Mutating a minibinder against Acetobacter CbiG

The target was cobalamin (vitamin B12) biosynthesis protein CbiG from Acetobacter, possibly just one domain of it.

Target sequence: MEAMPVMITVAGLGWNHSATPEQAMRVLRIAMQTYSIQKISRLAVPDFKKAEWLAELAHAFQAELVAVPKPVLIQMQPLCLTHSDIVAEATRGASSIAEACALAVAGHGRVLYGARQVQGGVTCALAKGEGL

Starting binder sequence: MSEVEREIDEVEDEIDQLFDEIMAVARPEDKPSVEADLFDAMEFIDSNILIGADPEELLEQAKVFRRYFERKLERAKRAAAQ

Predicted complex (target, then binder):
């Protein structure tokens, strides 16, 4: 019998400087509830941003914290669902950091569950893939 | 802090003020869109500061955001007046 690919769920995060750990916890719970997700395996974040609450958040969901390099985030731009009208007026490309992070870490067979969700200063998107 | 970086901060403050004015007059169904616009603008500015984007170029992009919010305020005022 041939092996079937094992799919995992990845949560990707974006945030601004007003973000709080409570907002991050809330948006992740809402995203998981929205798509009936019981478990996330990895929490994907951009490697150029820092927040002291990231390790605690990853631990709370028993997820591996994974940092995504900027070139990989750029590579994911065409696959994002959210295209910001305001950012598009300033630049030629628009994307969600949360969606790009989730897609990047989902790996082969990557598919977003849906567009990012927002709570205050934090966004979250969920993607599935082989995790490779 | 450089003069250009200070100008970026001033534009951000103006955007925050415009956001508050829009939220004061916007229809309830339009508010989530305005909140998303603010998030996207601020996430863009924060991210570009962190990756060391050219401050002069970033200032010009922030001014584009300010004009976007100015137009949105005018539309919200016209809608509220009907």
């Amino acid at each position: 019998m041939e092996a079937m690919p094992v799919m995992i769920t990845v949560a990707g995060l974006g945030w601004n400087h007003s973000a709080t750990p409570e907002q991050a916890m809330r948006v992740l719970r809402i995203a998981m509830q929205t798509y009936s997700i019981q478990k996330i395996s990895r929490l994907a974040v951009p490697d150029f941003k820092k927040a002291e609450w990231l390790a605690e958040l990853a631990h709370a969901f028993q997820a591996e914290l994974v940092a995504v390099p900027k070139p990989v985030l750029i590579q994911m731009q065409p696959l994002c669902l959210t295209h910001s009208d305001i950012v598009a007026e300033a630049t030629r490309g628009a994307s969600s950091i949360a969606e790009a992070c989730a897609l990047a870490v989902a790996g082969h067979g990557r598919v977003l569950y849906g567009a990012r969700q927002v709570q205050g200063g934090v966004t979250c998107a969920l993607a599935k893939g082989e995790g490779l | 802090m450089s003069e250009v970086e200070r100008e970026i901060d001033e534009v951000e403050d103006e955007i925050d003020q415009l956001f508050d004015e829009i939220m004061a007059v916007a229809r309830p169904e339009d508010k989530p869109s305005v909140e998303a616009d603010l998030f996207d603008a601020m996430e863009f500015i924060d991210s570009n500061i962190l990756i060391g984007a050219d401050p002069e170029e970033l200032l010009e992009q922030a001014k584009v955001f300010r004009r976007y919010f100015e137009r949105k305020l005018e539309r919200a005022k016209r809608a509220a007046a009907q």

All structures and binding effects here came from computer prediction, not from experiments.

1. Following substitution of leucine in place of Asp46, phenylalanine in place of Ser47, leucine in place of Val64 and methionine in place of Phe65, predicted binding fell sharply from that of the parent, the best design so far. The mutant had no reliable docked structure. Asp46, on the binder's second helix, had hydrogen-bonded to the target's His17, which a leucine side chain cannot do. Val64 and Phe65, on the third helix, had rested against the target's Ala90, so disturbed packing may also have contributed.

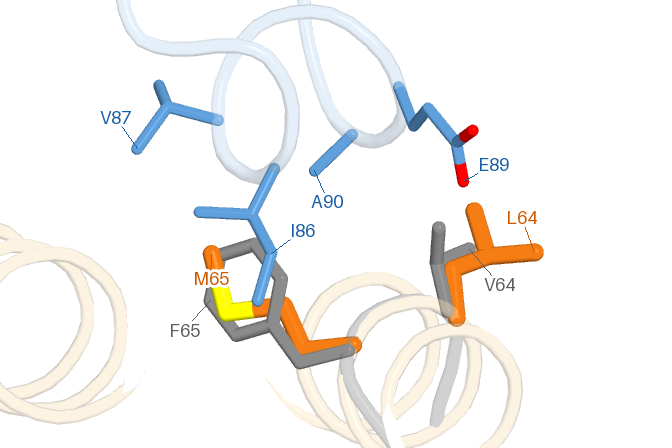
Methionine at 65 and leucine at 64, overlaid on the parent's pose, with old side chains gray, new ones orange and target residues Ile86, Val87, Glu89 and Ala90 blue. Each close-up shows one of several predicted models, with close polar atoms joined by dashes; some don't hold up in repeat predictions, and the text doesn't count them.

2. With histidine in place of Phe39, modelled binding weakened, and the complex became uncertain. This second-helix phenylalanine had lain across the target's Gly14 to Asn16 and Gly121 to Thr123. A smaller, more polar ring may have covered that patch less well in this sequence.

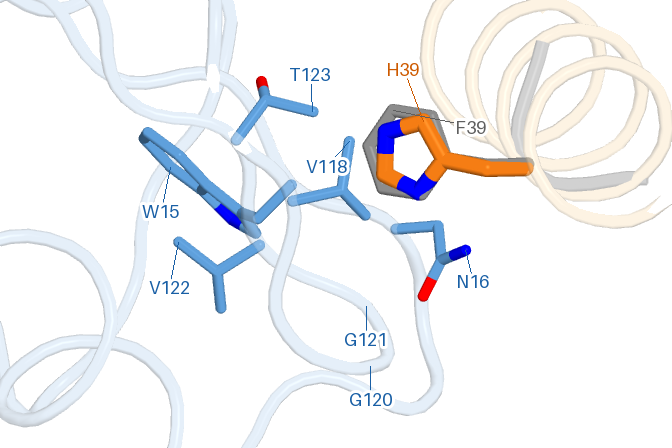
Histidine at 39 with target residues including Trp15, Asn16 and Gly121 to Thr123.

3. The mutant with tyrosine in place of Phe39, leucine in place of Met42, serine in place of Asp46 and tyrosine in place of Ser47 was predicted to engage the target far less strongly than the parent. No convincing pose emerged. Serine may have been too short to keep Asp46's bonds to the target's His17, and either tyrosine could have crowded the interface.

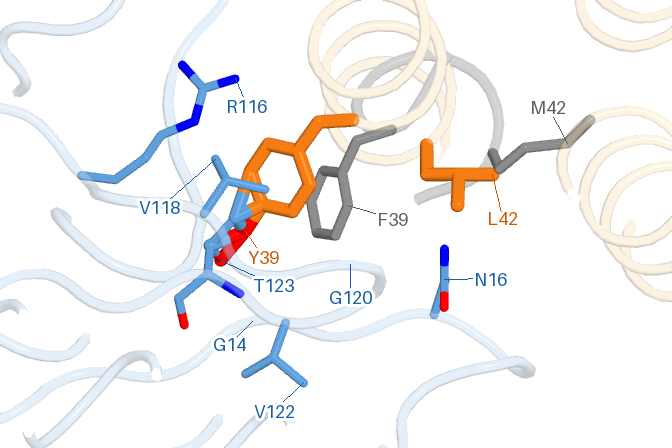
Tyrosine at 39 and leucine at 42 with target residues including Gly14, Asn16, Val122 and Thr123.

4. A mutant carrying histidine in place of Asp37, phenylalanine in place of Asp46, tyrosine in place of Phe65 and tryptophan in place of Phe69 was expected to bind less tightly than the parent. Its placement was unresolved. Binder residues 37, 65 and 69 had all touched Ile86 on a target helix, and each grew larger. Crowding there was plausible, as was a cost from again losing Asp46's hydrogen bonds.

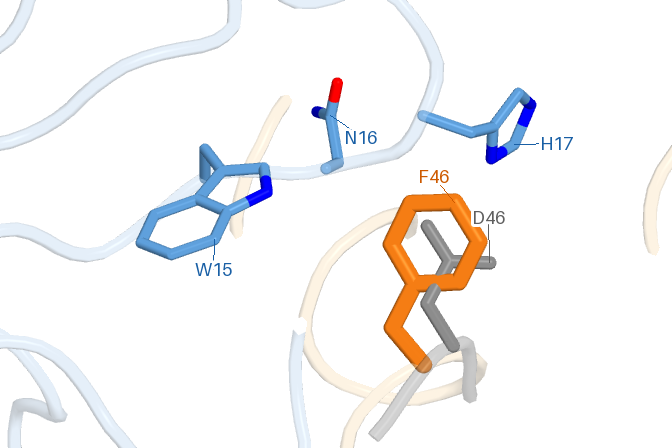
Phenylalanine at 46, overlaid on the parent's pose, with the target's Trp15, Asn16 and His17.

5. After isoleucine went in place of Ala41, glutamine in place of Glu43, isoleucine in place of Gln61 and tyrosine in place of Arg71, computed binding was greatly reduced. There was no trustworthy complex to inspect. In the parent, Glu43 had hydrogen-bonded to the backbone of the target's Trp15, and Arg71 had formed a salt bridge with its Glu89. Removing either charge could have hurt, though neither change was isolated here.

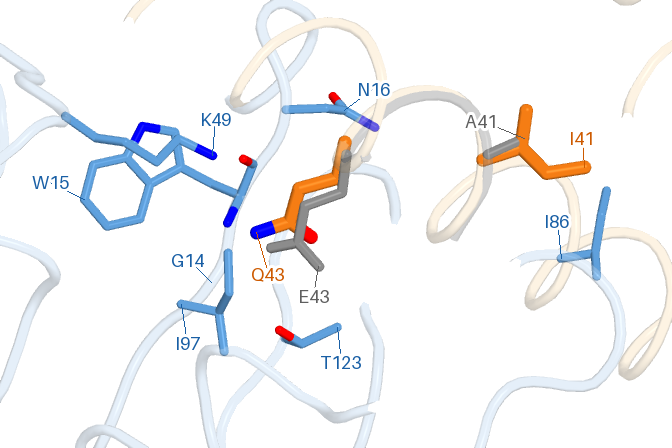
Glutamine at 43 and isoleucine at 41, overlaid on the parent's pose, with target residues including Trp15, Ile86 and Ile97.

6. With histidine in place of Phe39, leucine in place of Met42, methionine in place of Ile51 and phenylalanine in place of Tyr68, predicted binding improved greatly. His39 packed against the target's Trp15, Val122 and Thr123 and hydrogen-bonded to the backbone of Gly121, while its own backbone bonded to Asn16. Leu42 settled against the target's Asn16 and His17, where methionine had only grazed Asn16. Met51 kept the contacts with the target's Phe48 and Lys70, and Phe68 added Asp85 to its partners Ile86 and Glu89. Because His39 alone had been unfavorable, its value seemed to depend on the accompanying mutations. All four were carried forward in the new parent.

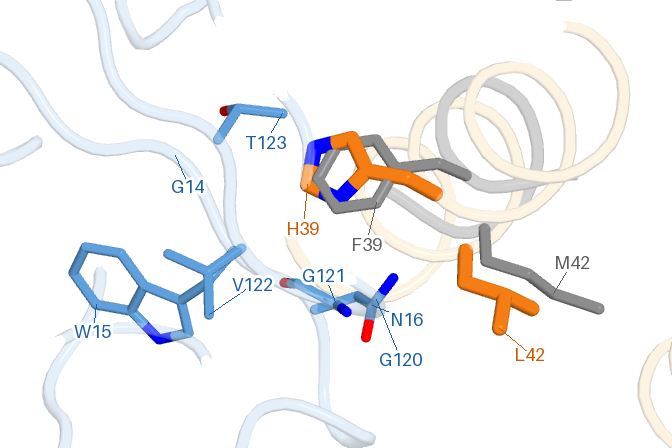
Histidine at 39 and leucine at 42 with the target's Gly14 to Asn16 and Gly120 to Thr123.

7. The mutant with glutamine in place of Glu21, lysine in place of Glu35, phenylalanine in place of His39 and methionine in place of Leu42 engaged the target much less strongly in the model. It lacked a dependable pose. Binder residues 21 and 35 had made no lasting target contact, so suspicion fell on the two reversions, which undid the arrangement around the target's Asn16. The altered surface charge could also have mattered.

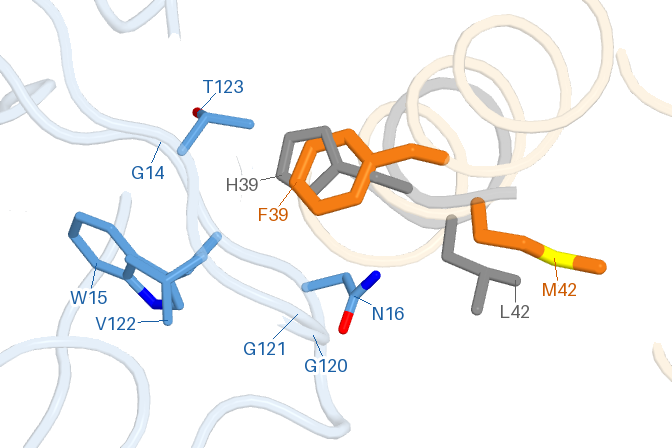
Phenylalanine at 39 and methionine at 42 with target residues including Trp15, Asn16 and Gly121.

8. With glutamate in place of Arg75, the binder was expected to bind about as tightly as the parent. Neither side chain at this third-helix position consistently reached the target, which probably explained why a charge reversal was tolerated. The mutation was not kept.

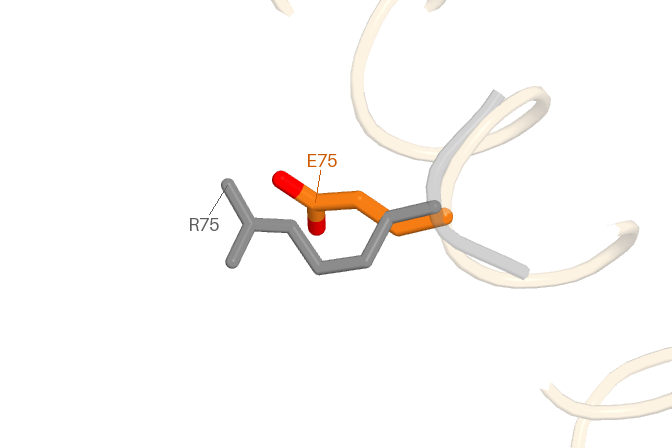
Glutamate at 75, with no target residue near enough to be drawn.

9. Following introduction of methionine in place of Leu38, asparagine in place of Gln61, tyrosine in place of Phe69 and methionine in place of Arg71, modelled binding dropped steeply. Met71 lost the salt bridge to the target's Glu89, the shorter Asn61 only brushed Ala90, and Met38 made no stable contact, although Tyr69 still met Ile86. The binder shifted, bringing its first helix against the target's Asn16 and His17 while His39 lost its hold on Asn16, Val122 and Thr123. The new contacts apparently did not compensate.

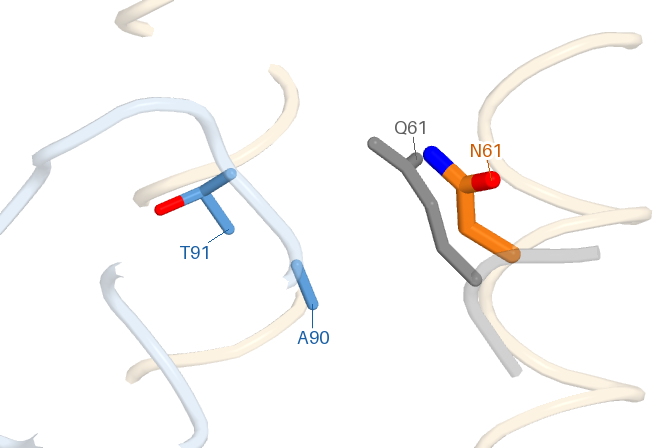
Asparagine at 61 with the target's Ala90 and Thr91.

10. With serine in place of His39, glutamine in place of Asp40, leucine in place of Ala41 and leucine in place of Phe68, predicted binding weakened greatly. The binder moved, and Ser39 bonded to the target's Arg116 instead of occupying histidine's patch. Asp40 had paired with that arginine and hydrogen-bonded to the target's Ser84, whereas neutral Gln40 merely lay against Ile86, as did Leu41. Leu68 lost steady contact with the target. Several anchors went at once, so none could be singled out.

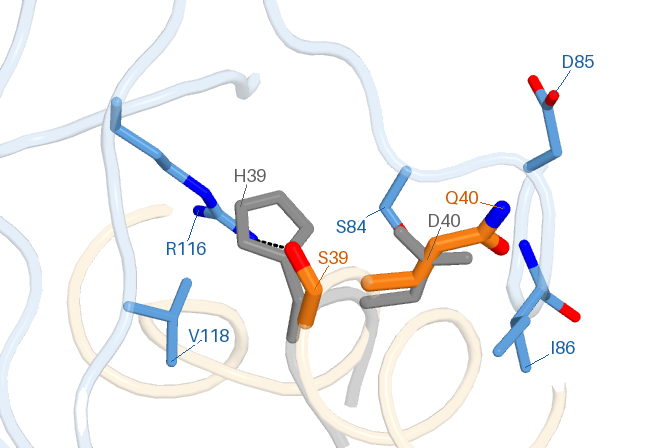
Serine at 39 and glutamine at 40, with the parent overlaid on the new pose, near target residues including Ser84, Ile86 and Arg116.

11. The mutant with valine in place of Phe68 was computed to engage the target less strongly than the parent. Valine still touched the target's Ile86 and Glu89 but no longer reached Asp85. The broad ring probably covered this helix better than a short, branched side chain, which also suits the binder's own helix less well.

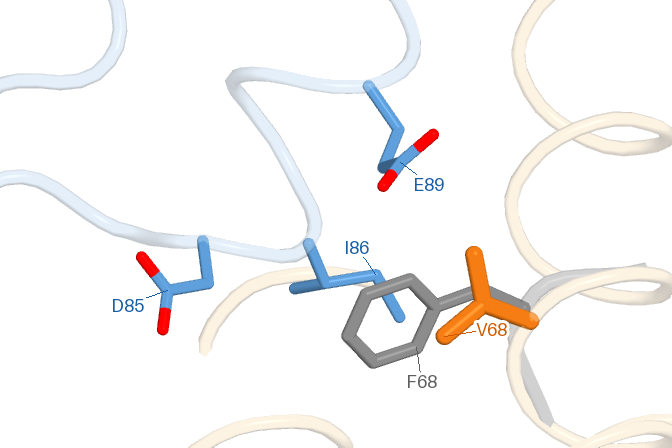
Valine at 68 with the target's Asp85, Ile86 and Glu89.

12. The binder carrying methionine in place of Asp40 was predicted to bind far less tightly than the parent, and it could not be docked with confidence. Methionine has no carboxylate to pair with the target's Arg116 and is a poor hydrogen-bond partner for Ser84. As a single mutation, this was good evidence that the site favored aspartate's polar chemistry over a hydrophobic chain.

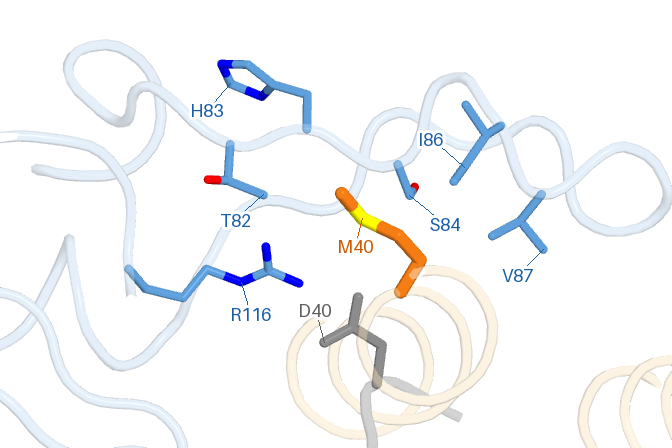
Methionine at 40 with target residues including Ser84, Ile86 and Arg116.

13. Following substitution of methionine in place of Arg71, expected binding was severely reduced, leaving no reliable pose. Methionine is long and flexible but uncharged, so the loss of the salt bridge to the target's Glu89 was the likely cause. The same loss may have contributed in mutants 5 and 9.

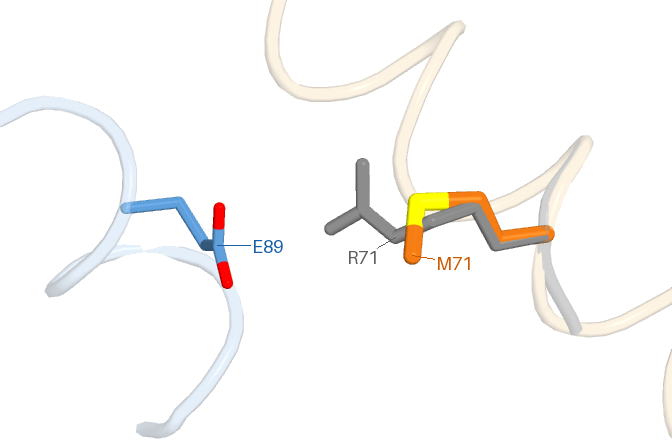
Methionine at 71, overlaid on the parent's pose, with the target's Glu89.

14. With arginine in place of Glu12, proline in place of Leu42, serine in place of Glu43 and methionine in place of Leu50, computed binding fell sharply. The binding mode was left unclear. Proline tends to break helices, and here it sat in the middle of the binder's main contact helix. Serine was also probably too short to match Glu43's reach to the target's Gly14, Trp15 and Ile97. Any effect of changing Glu12, near the target's His17, or Leu50, against its Lys49, could not be separated.

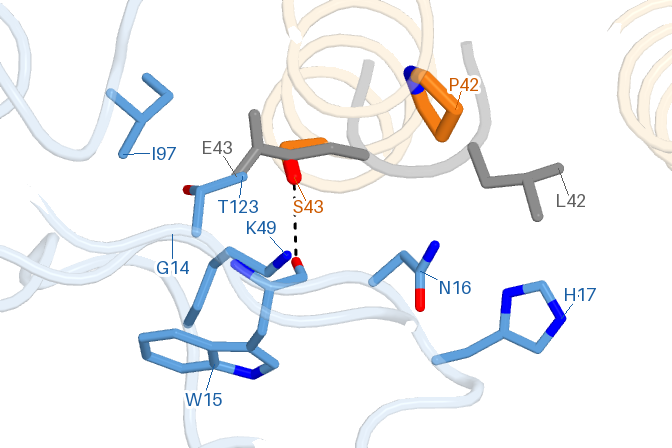
Serine at 43 and proline at 42 with target residues including Gly14 to His17 and Ile97.

15. The mutant with valine in place of Asp46, alanine in place of Phe68, tyrosine in place of Phe69 and tryptophan in place of Arg71 was predicted to engage the target much more weakly than the parent. It gave no credible complex. It lacked the side chains that had bonded to the target's His17 and Glu89, along with the ring at 68. Single mutations at 68 and 71 had already been costly, so several losses probably added up.

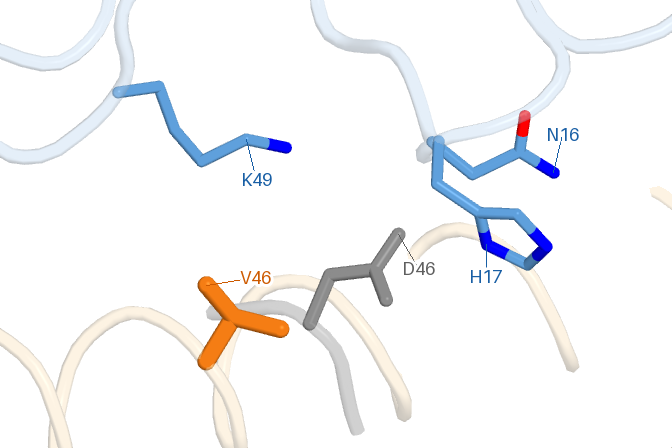
Valine at 46 with the target's Asn16, His17 and Lys49.

16. With glutamate in place of Asp16, the binder was modelled as binding more tightly than the parent. This first-helix aspartate had made no regular target contact, and the longer glutamate just reached the target's His17. So faint a contact hardly explained the gain, and glutamate's greater preference for helices may have helped. This mutant became the parent.

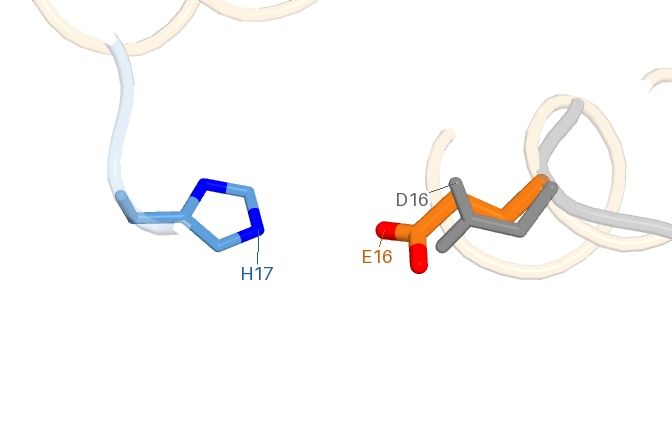
Glutamate at binder position 16 with the target's His17.

17. After alanine went in place of His39, predicted binding was greatly reduced. Histidine had packed against the target's Gly121, Val122 and Thr123, with a backbone hydrogen bond to Asn16. Alanine only skimmed Asn16, Val118 and Gly120, suggesting that a methyl group left this patch underfilled.

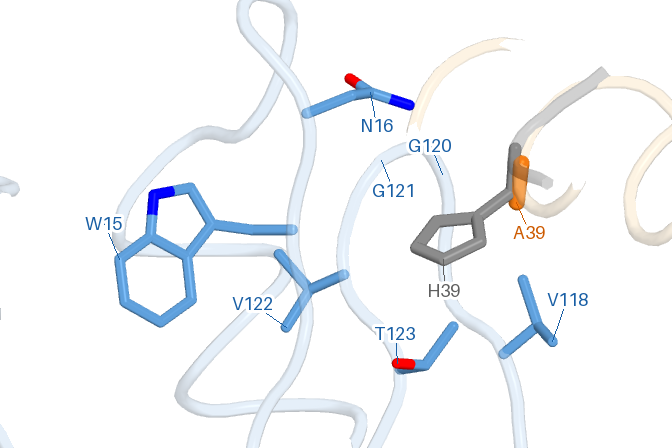
Alanine at 39 with target residues including Asn16, Val118 and Gly120 to Thr123.

18. With threonine in place of Glu12, phenylalanine in place of His39, valine in place of Glu43 and tyrosine in place of Phe65, expected binding weakened greatly. No pose could be trusted. Valine could not supply Glu43's hydrogen bond to the target's Trp15, and tyrosine added a hydroxyl where Phe65 had met the nonpolar Ile86, Val87 and Ala90. Restoring Phe39 again accompanied a loss, but that reversion was never tested alone.

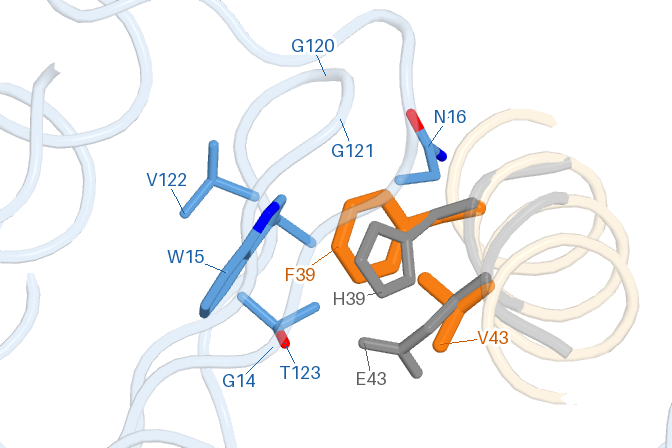
Phenylalanine at 39 and valine at 43, overlaid on the parent's pose, with the target's Gly14 to Asn16 and Gly120 to Thr123.

19. The mutant with aspartate in place of Ser47 was predicted to engage the target more strongly than the parent. Serine, on the second helix, had packed against Phe48 in a target loop. Aspartate kept that contact and added packing and a salt bridge with neighboring Lys49, which probably accounted for the gain. The mutation was kept.

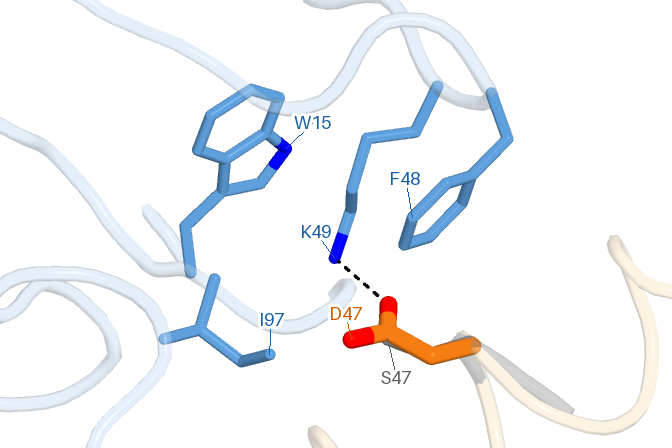
Aspartate at 47 with the target's Trp15, Phe48, Lys49 and Ile97.

Mutant 19 was the best design overall, with a confidently modelled interface and far better predicted binding than the starting binder. It carried Glu16, His39, Leu42, Asp47, Met51 and Phe68.

Final binder sequence: MSEVEREIDEVEDEIEQLFDEIMAVARPEDKPSVEADLHDALEFIDDNILMGADPEELLEQAKVFRRFFERKLERAKRAAAQ

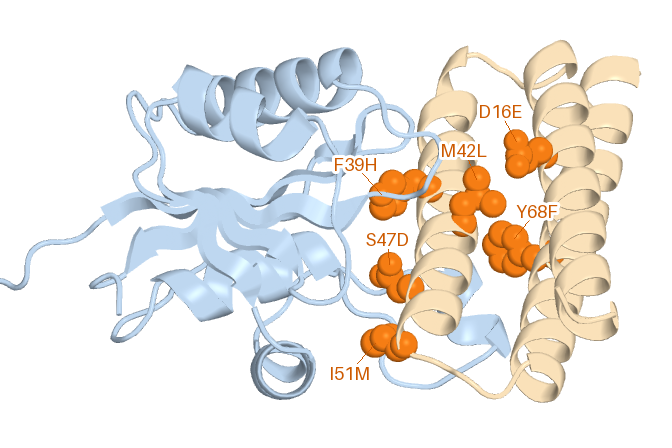
The final complex, with the target pale blue, the binder pale orange and the side chains that differ from the start as orange spheres.

The predictions favored matching the target's charges: aspartate at binder position 40 for its Arg116 and Ser84, aspartate at 47 for its Lys49, and arginine at 71 for its Glu89. Single mutations supported each of these. Glu43 and Asp46 supplied hydrogen bonds to the target's Trp15 and His17, and every mutant replacing them did worse, though always with other changes present. Glutamate was preferred to aspartate at the peripheral position 16.

For packing, the predictions favored a ring at binder position 39 against the target's Gly121 to Thr123, with histidine succeeding in the company of Leu42, Met51 and Phe68. Phenylalanines at 44, 65, 68 and 69 covered the target's surface from Asp85 to Thr91, while Leu50 and Met51 lay against its Phe48, Lys49 and Lys70. The changes to avoid were shrinking residue 39 or 68 and trading the charge at 40 or 71 for a hydrophobic side chain, and probably also putting proline in the second helix.